The target is an AsnC family transcriptional regulator from Chloroflexota, possibly a single domain of it: MPIKAYILVETSVGQTLTVVDTIRGFEGIDIVDVVTGPYDIIAIFHAKDMTEIGTLVTEKIHNVDGVLRAVTCIATGN

The starting antibody Fv, with VH and VL each numbered sequentially: VH: EVQLQESGTELVKPGASVKISCKASGYTFTDYVMHWVKQRPEQGLEWIGYIFPGRGTAKYNEKFKVKATLTADQSSSTAYMQLNSLTSEDSAVYFCKRRLNAEYYEDYWGQGTTLTVSS VL: DIELTQSPSSLSASLGGKVTITCKASQDVLYLRGWYQHKPGKGPRLLIHYADDLQPGIPSRFRGSGSGRDYSFSISNLEGGDIATYYCLQSFSGITFGGGTKLEIK

The predicted pose of the binder on its target:
Amino acid sequence: MPIKAYILVETSVGQTLTVVDTIRGFEGIDIVDVVTGPYDIIAIFHAKDMTEIGTLVTEKIHNVDGVLRAVTCIATGN
Amino acid sequence: EVQLQESGTELVKPGASVKISCKASGYTFTDYVMHWVKQRPEQGLEWIGYIFPGRGTAKYNEKFKVKATLTADQSSSTAYMQLNSLTSEDSAVYFCKRRLNAEYYEDYWGQGTTLTVSS
Amino acid sequence: DIELTQSPSSLSASLGGKVTITCKASQDVLYLRGWYQHKPGKGPRLLIHYADDLQPGIPSRFRGSGSGRDYSFSISNLEGGDIATYYCLQSFSGITFGGGTKLEIK
Repeated sequence: MPIKAYILVETSVGQTLTVVDTIRGFEGIDIVDVVTGPYDIIAIFHAKDMTEIGTLVTEKIHNVDGVLRAVTCIATGN
Repeated sequence: EVQLQESGTELVKPGASVKISCKASGYTFTDYVMHWVKQRPEQGLEWIGYIFPGRGTAKYNEKFKVKATLTADQSSSTAYMQLNSLTSEDSAVYFCKRRLNAEYYEDYWGQGTTLTVSS
Repeated sequence: DIELTQSPSSLSASLGGKVTITCKASQDVLYLRGWYQHKPGKGPRLLIHYADDLQPGIPSRFRGSGSGRDYSFSISNLEGGDIATYYCLQSFSGITFGGGTKLEIK
């Protein structure tokens, strides 16, 4: 059963839409929205396990030009 | 229900161009990238690239950067692939494919467009 | 660029038998995205995702395994409807299909 994660992304000024386009090309990404508030993007990712989530964040999200910070929130269910 | 409907079979001459369409329905077209895949019996399946319909940005396999041009029309929910300077090597079945949704294991492909390039 | 080396390129087997196909990646792909079945005249059909997770509606006689660089796919109790070409797919970095394995049943 896949793990659901919310990835909150802060972007450089003027880079939000470019970052969104890049993230939407990643496999396993479900929904990517531009949002208001302390972060600029919320992305929903489904992963097999925590290792895949860690790899997505460290090797993909953080390597996108214009990403300043990313916070990962794991859905715990009800 | 999600459907990807491709254009029909194409018979074209070498040197010409063709534009293959993939009309999407049953989901929000701008939420998913659309991939294109080439299938030949001897060479199997090859990824051509994808288009993000929302902003019209495309990413290509380097092998296909010159051959293919990917576009999308949001108003008709249709993705397009144009193939230029056709040769017999371009004779193939071409599929559009929506990005996999891993939450529900949803994998959707078009029915395929057969392109035959002959004198 | 990640290459997937799929072996064998073709197989011939008997009804009711078992076949095994391997897929080796040129680098660690974490988890293989999946295994596809392709029959002429139809779009490819995803059978297994994440190396070993069956798609809904796929019989358990299809199995996948592996991690890192080395992956296997097997079909037990072969049926005539299993005649197809099978492909592995990675999407960890870029998108690559294996070269395919044509299955014949004699």

All structures and binding outcomes here are computational predictions, and none has been measured.

What does VH E103→S + VL S91→K do to the starting design? VH E103 rests against target H46, close to the like charge of target D30, while VL S91 only grazes target E27 and K60.

Predicted affinity falls sharply, and the complex has no reliable pose. Any relief from removing the acid is apparently outweighed, perhaps by lost contact with H46 or a crowded lysine, but the swaps cannot be judged separately. The starting design remains the running best.

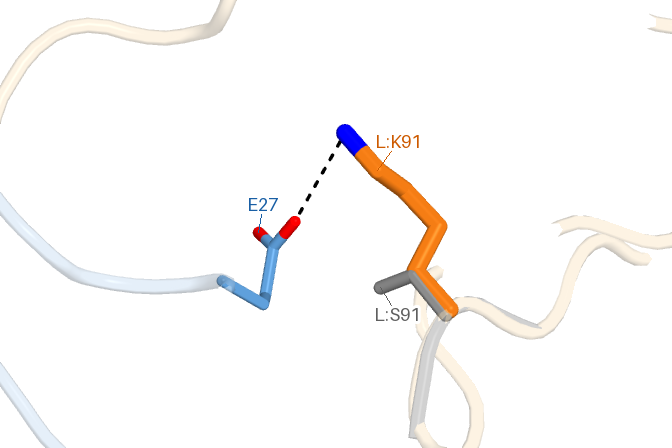
VL S91→K near target E27, with the old side chain gray, the new one orange and target residues blue. In every panel, a dashed line is a polar contact in that particular model; some don't hold up in repeat predictions, and the text doesn't count them.

How does VH R99→K compare? This CDR-H3 arginine hydrogen-bonds to the backbone of target R24 and I29 and leans on I29.

The modelled interface improves, making this the running best. Lysine keeps those hydrogen bonds and adds the backbone of target F26. VH A102 gains a backbone hydrogen bond to target D30, and VH E103 no longer brings its charge close to that residue. A compact ammonium group probably fits among the backbone carbonyls better than a broad, flat guanidinium.

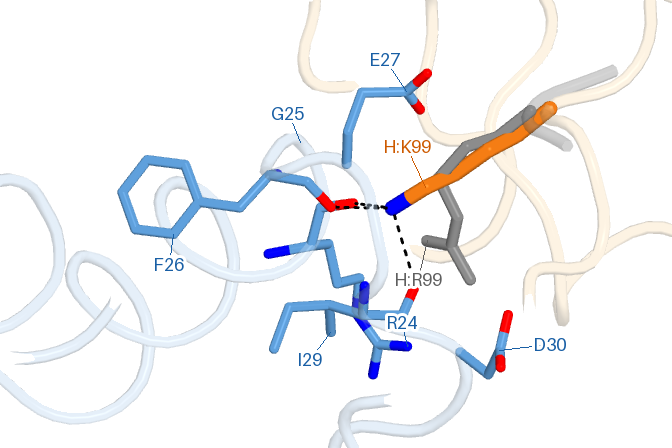
VH R99→K beside target R24, F26, I29 and D30.

What follows from VL Y31→K + VL F92→H? The CDR-L1 tyrosine lies against target K48 and D49 and hydrogen-bonds to D49. The CDR-L3 phenylalanine touches target T55, and its backbone bonds to target K60.

The modelled interaction gets much weaker, and the swaps are dropped. No dependable arrangement emerges. Lysine might be repelled by K48, and histidine offers less nonpolar surface than phenylalanine, so either could be responsible.

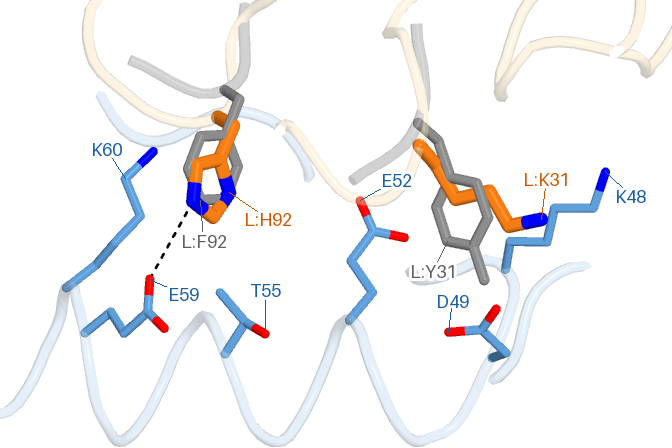
VL Y31→K + VL F92→H, with target K48, D49, T55 and K60.

Now consider VH K99→F + VH E103→S. The lysine bonds to the backbone of target R24, F26 and I29, while the glutamate touches target H46 and makes a backbone hydrogen bond to target D30. What is the effect?

This design is far inferior by the score, and its placement is uncertain. Phenylalanine cannot donate the lysine's hydrogen bonds, which is a plausible cause. However, VH E103→S also featured in the first design and may contribute.

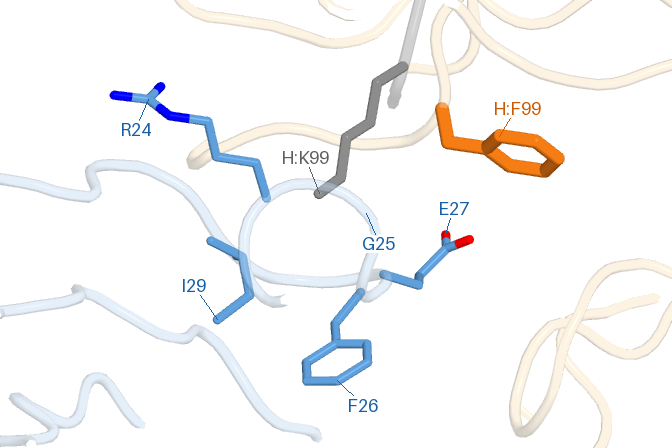
VH K99→F beside target R24, F26 and I29.

Where does VL Y31→L + VL S91→E lead? VL Y31 still contacts target K48 and D49, and in the running best VL S91 hydrogen-bonds to target E27.

The pair is predicted to be very harmful. With no settled pose to inspect, chemistry suggests two explanations: leucine cannot bond to D49, and glutamate would put a negative charge next to E27. The running best is unchanged.

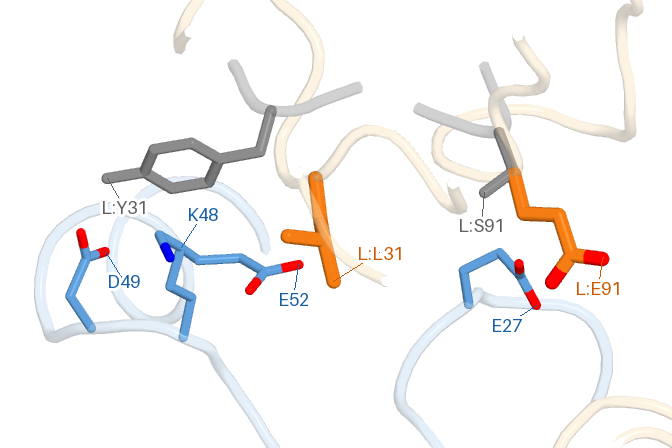
VL Y31→L + VL S91→E laid onto the earlier design's pose, with target E27, K48 and D49.

What happens with VH F52→D + VL Y50→R? The CDR-H2 phenylalanine lies against target R24. The CDR-L2 tyrosine touches target K48 and E52 and hydrogen-bonds to E52.

Predicted affinity rises, and both swaps join the running best. VH D52 forms a salt bridge with R24, despite sitting near the like charge of target D21. VL R50 forms another with E52, bonds to the backbone of target H46, and touches target A47 and K48. VH T30 also gains a backbone bond to R24, and VL Y31 reaches E52. Charge pairing probably helps, though this design cannot divide the credit.

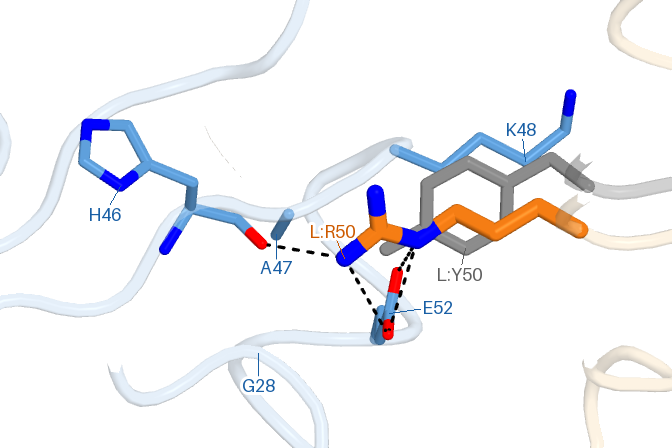
VL Y50→R among target H46, A47, K48 and E52.

Take VL R33→L + VL S91→G. Both old residues engage target E27, the arginine through a salt bridge and the serine through a hydrogen bond. How does the design fare?

The modelled interface deteriorates badly, so neither swap is kept. The antibody is no longer placed with any certainty. Neither new side chain can bond to a carboxylate, which probably leaves E27 without its polar partners.

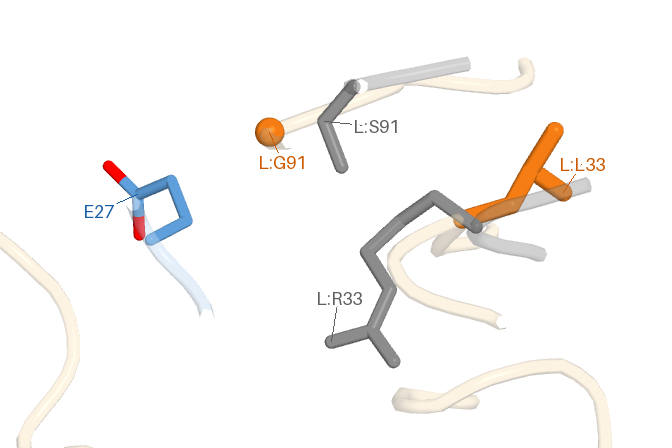
VL R33→L + VL S91→G around target E27.

What about VH T30→L + VL Y31→S? The threonine bonds to target R24 through its backbone. The tyrosine now spans target K48, D49 and E52, retaining its hydrogen bond to D49.

Predicted affinity drops steeply, and no convincing pose remains. Leucine could in principle keep a backbone bond, whereas serine lacks the ring's reach and surface. Suspicion therefore falls on losing VL Y31, as with the lysine and leucine tried there, although each came with a second swap.

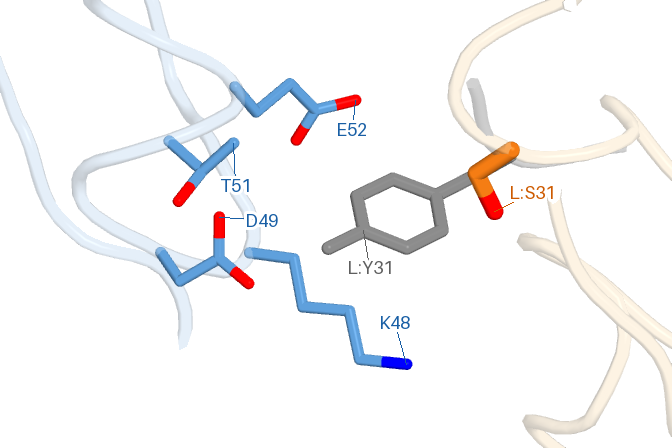
VL Y31→S, with target K48, D49 and E52.

How does the single swap VL S91→N perform? The serine sits against target E27 and hydrogen-bonds to it.

The modelled interaction gets weaker, and serine stays. Asparagine still touches E27 but makes no hydrogen bond, and a new bond from VH T57 to target D21 does not compensate. The larger amide may fit poorly in a space suited to a small hydroxyl.

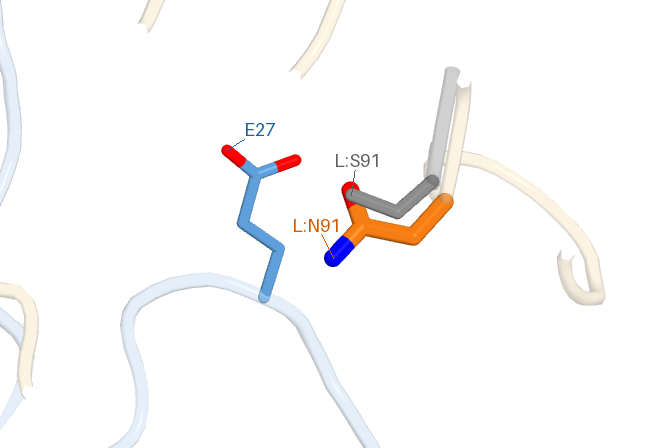
VL S91→N beside target E27.

What comes of VH V33→Y + VL S91→G? The CDR-H1 valine only brushes target R24, while the serine bonds to target E27.

By the score, the design is greatly inferior to the running best. Its pose is too uncertain to show new contacts. Tyrosine may crowd the target helix carrying R24, and glycine removes the hydroxyl and may loosen CDR-L3, but neither effect is isolated.

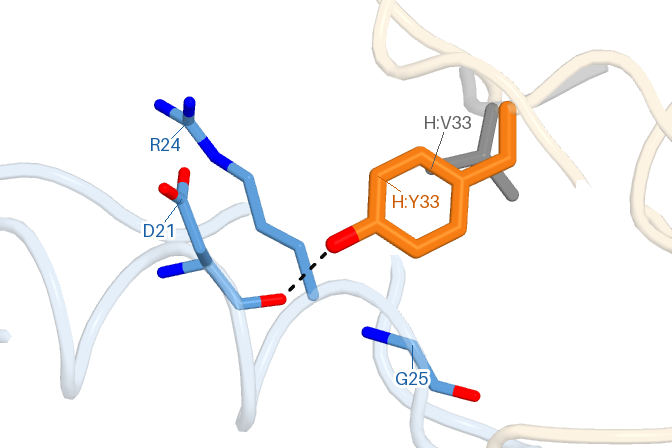
VH V33→Y near target D21, R24 and G25.

What does VL R33→L do alone? Here the arginine's salt bridge to target E27 is at stake while VL S91 stays in place.

The swap is predicted to be severely harmful and is discarded. It is enough by itself to cost the complex a reliable pose. The likely reason is that E27 needs a positive partner, which a shorter, nonpolar leucine cannot supply.

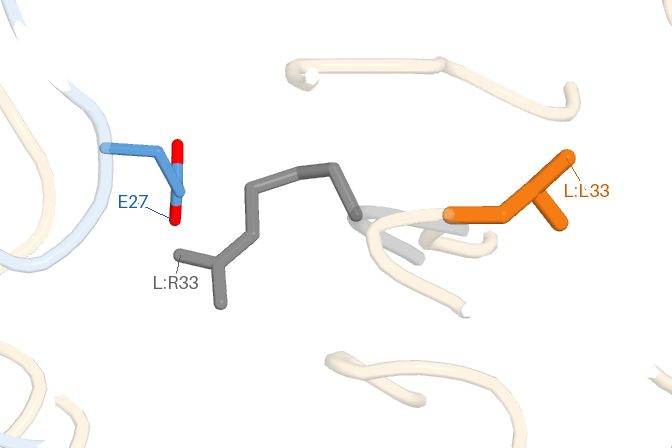
VL R33→L laid onto the earlier design's pose, beside target E27.

Neither old residue in VH G54→E + VL I95→L, in CDR-H2 and CDR-L3 respectively, touches the target consistently. What is the result?

The modelled interface improves, and both swaps are carried forward. VH E54 now lies against target R24, where an acid plausibly complements the positive charge, though no salt bridge is seen. VL L95 still makes no lasting contact, but an indirect contribution is possible. VL S91 loses its hydrogen bond to target E27, so that bond does not appear essential.

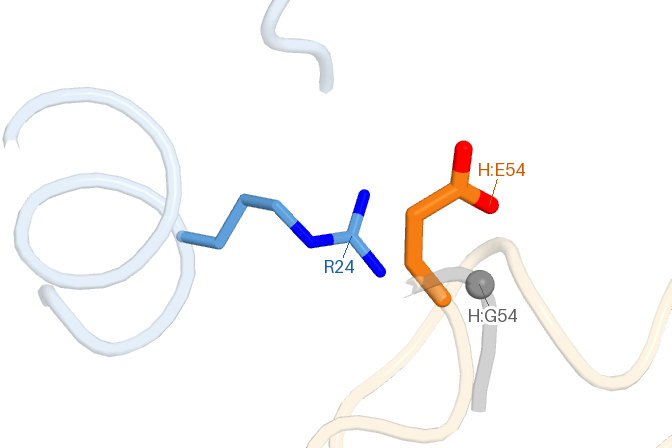
VH G54→E beside target R24.

How does VL S93→D affect the new running best? This CDR-L3 serine has no regular contact with the target.

Predicted affinity is essentially unchanged, and the swap is not adopted. Aspartate only skims target K60. Opposite charges probably offer little when they meet so loosely at the edge of an interface.

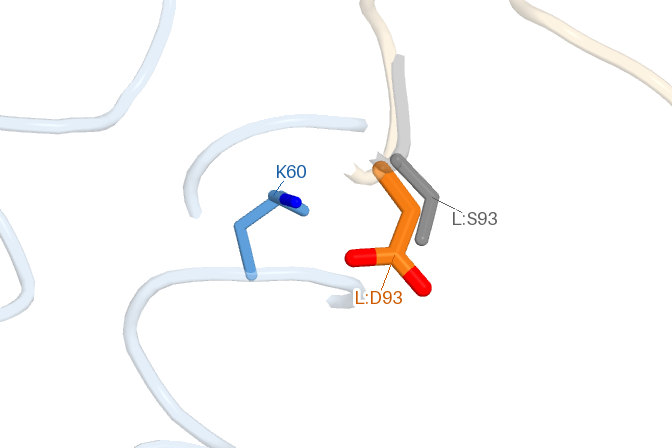
VL S93→D near target K60.

What is the effect of VL S91→G + VL F92→Y? The serine touches target E27. The phenylalanine now lies across target T55, E59 and K60, with a backbone bond to K60.

The modelled interaction becomes far weaker. Glycine hardly reaches E27, and tyrosine touches only K60, without the backbone bond. VL R50 loses its close contact with target E52, while VH V33 gains contact with target R24 and VH T57 bonds to target D21. The antibody seems to shift, perhaps through the added hydroxyl or a looser loop. Both swaps are dropped.

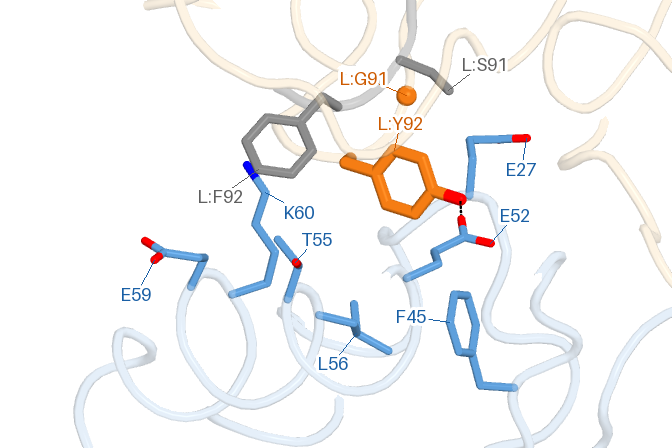
VL S91→G + VL F92→Y, with target E27, T55, E59 and K60.

What if VL R50→Y restores the original residue? The arginine forms a salt bridge with target E52, touches target A47 and K48, and bonds to the backbone of target H46.

Predicted affinity falls, so arginine stays. Tyrosine hydrogen-bonds to E52 and the H46 backbone but gives up the salt bridge and the A47 contact. VH E103 loses its backbone bond to target D30, and VL Y31 loses contact with E52. This suggests that arginine contributed to the earlier paired gain.

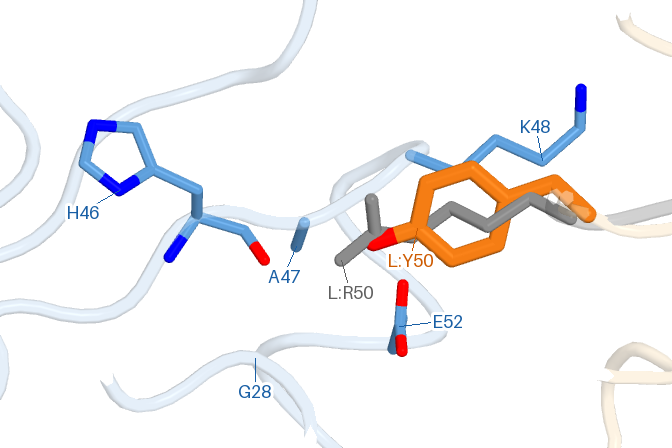
VL R50→Y among target H46, A47, K48 and E52.

How does VH T57→A + VL R50→Y compare? The CDR-H2 threonine rests on target D21, and the arginine has the contacts just described.

Together the swaps are predicted to be harmless but bring no gain, leaving the running best in place. Alanine still touches D21, and tyrosine bonds to target E52 but not to the H46 backbone. These contacts do not explain why the penalty disappears, and the advantage of arginine seems to depend on context.

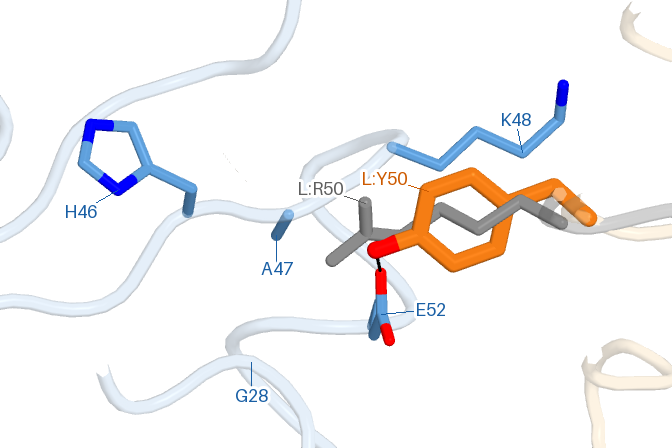
VL R50→Y beside target H46, K48 and E52.

What happens with VH D31→E + VH T57→A? The CDR-H1 aspartate makes only glancing contact with target R24, and the threonine touches target D21.

The modelled interface holds about level, and neither swap is kept. Glutamate merely brushes R24 and target D30, while alanine preserves the D21 contact. Both positions appear to tolerate these modest changes.

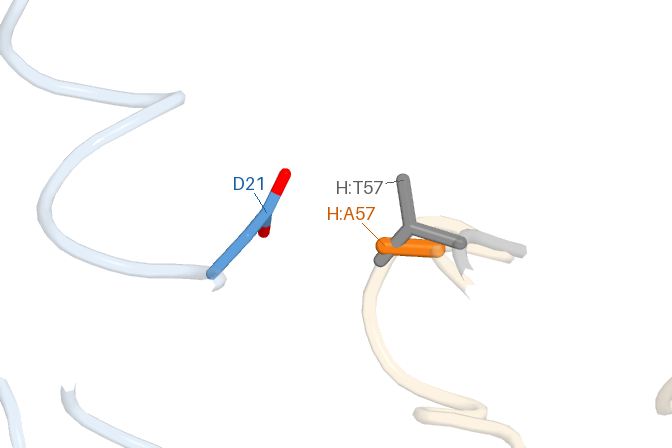
VH T57→A beside target D21.

The overall best design carries VH F52→D + VH G54→E + VH R99→K + VL Y50→R + VL I95→L. It is far superior to the start by the score, with a confidently predicted interface: VH: EVQLQESGTELVKPGASVKISCKASGYTFTDYVMHWVKQRPEQGLEWIGYIDPERGTAKYNEKFKVKATLTADQSSSTAYMQLNSLTSEDSAVYFCKRKLNAEYYEDYWGQGTTLTVSS VL: DIELTQSPSSLSASLGGKVTITCKASQDVLYLRGWYQHKPGKGPRLLIHRADDLQPGIPSRFRGSGSGRDYSFSISNLEGGDIATYYCLQSFSGLTFGGGTKLEIK

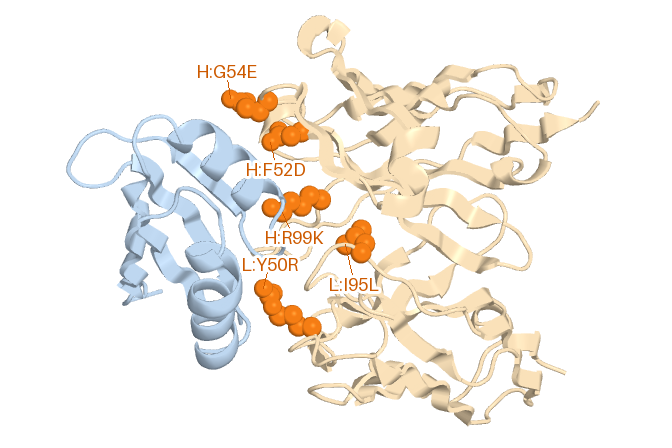
The whole final complex, with the target pale blue, the binder pale orange and side chains that differ from the start as orange spheres.

For this target, the predictions favor complementary charges and well-placed hydrogen-bond donors. Lysine at VH 99 suits the target backbone at R24, F26 and I29. Arginine at VL 33 pairs with target E27, and arginine at VL 50 is generally preferred beside target E52. Acids at VH 52 and 54 suit target R24, although each arrived with another swap. Salt bridges from VH R55 to target D21, and from VL D52 and D53 to target K48, are present in both the starting and final designs but are untested.

The predictions also favor keeping tyrosine at VL 31 against target K48 and D49, phenylalanine at VL 92 against target T55, E59 and K60, and glutamate at VH 103 against target H46, all on the evidence of paired swaps. VL 91 does best as a small serine. Avoid a nonpolar replacement for VL R33, and be wary of aromatic rings at VH 33 or 99. The swaps tried at VH 31, VH 57 and VL 93 appear tolerated, but offer no clear predicted gain.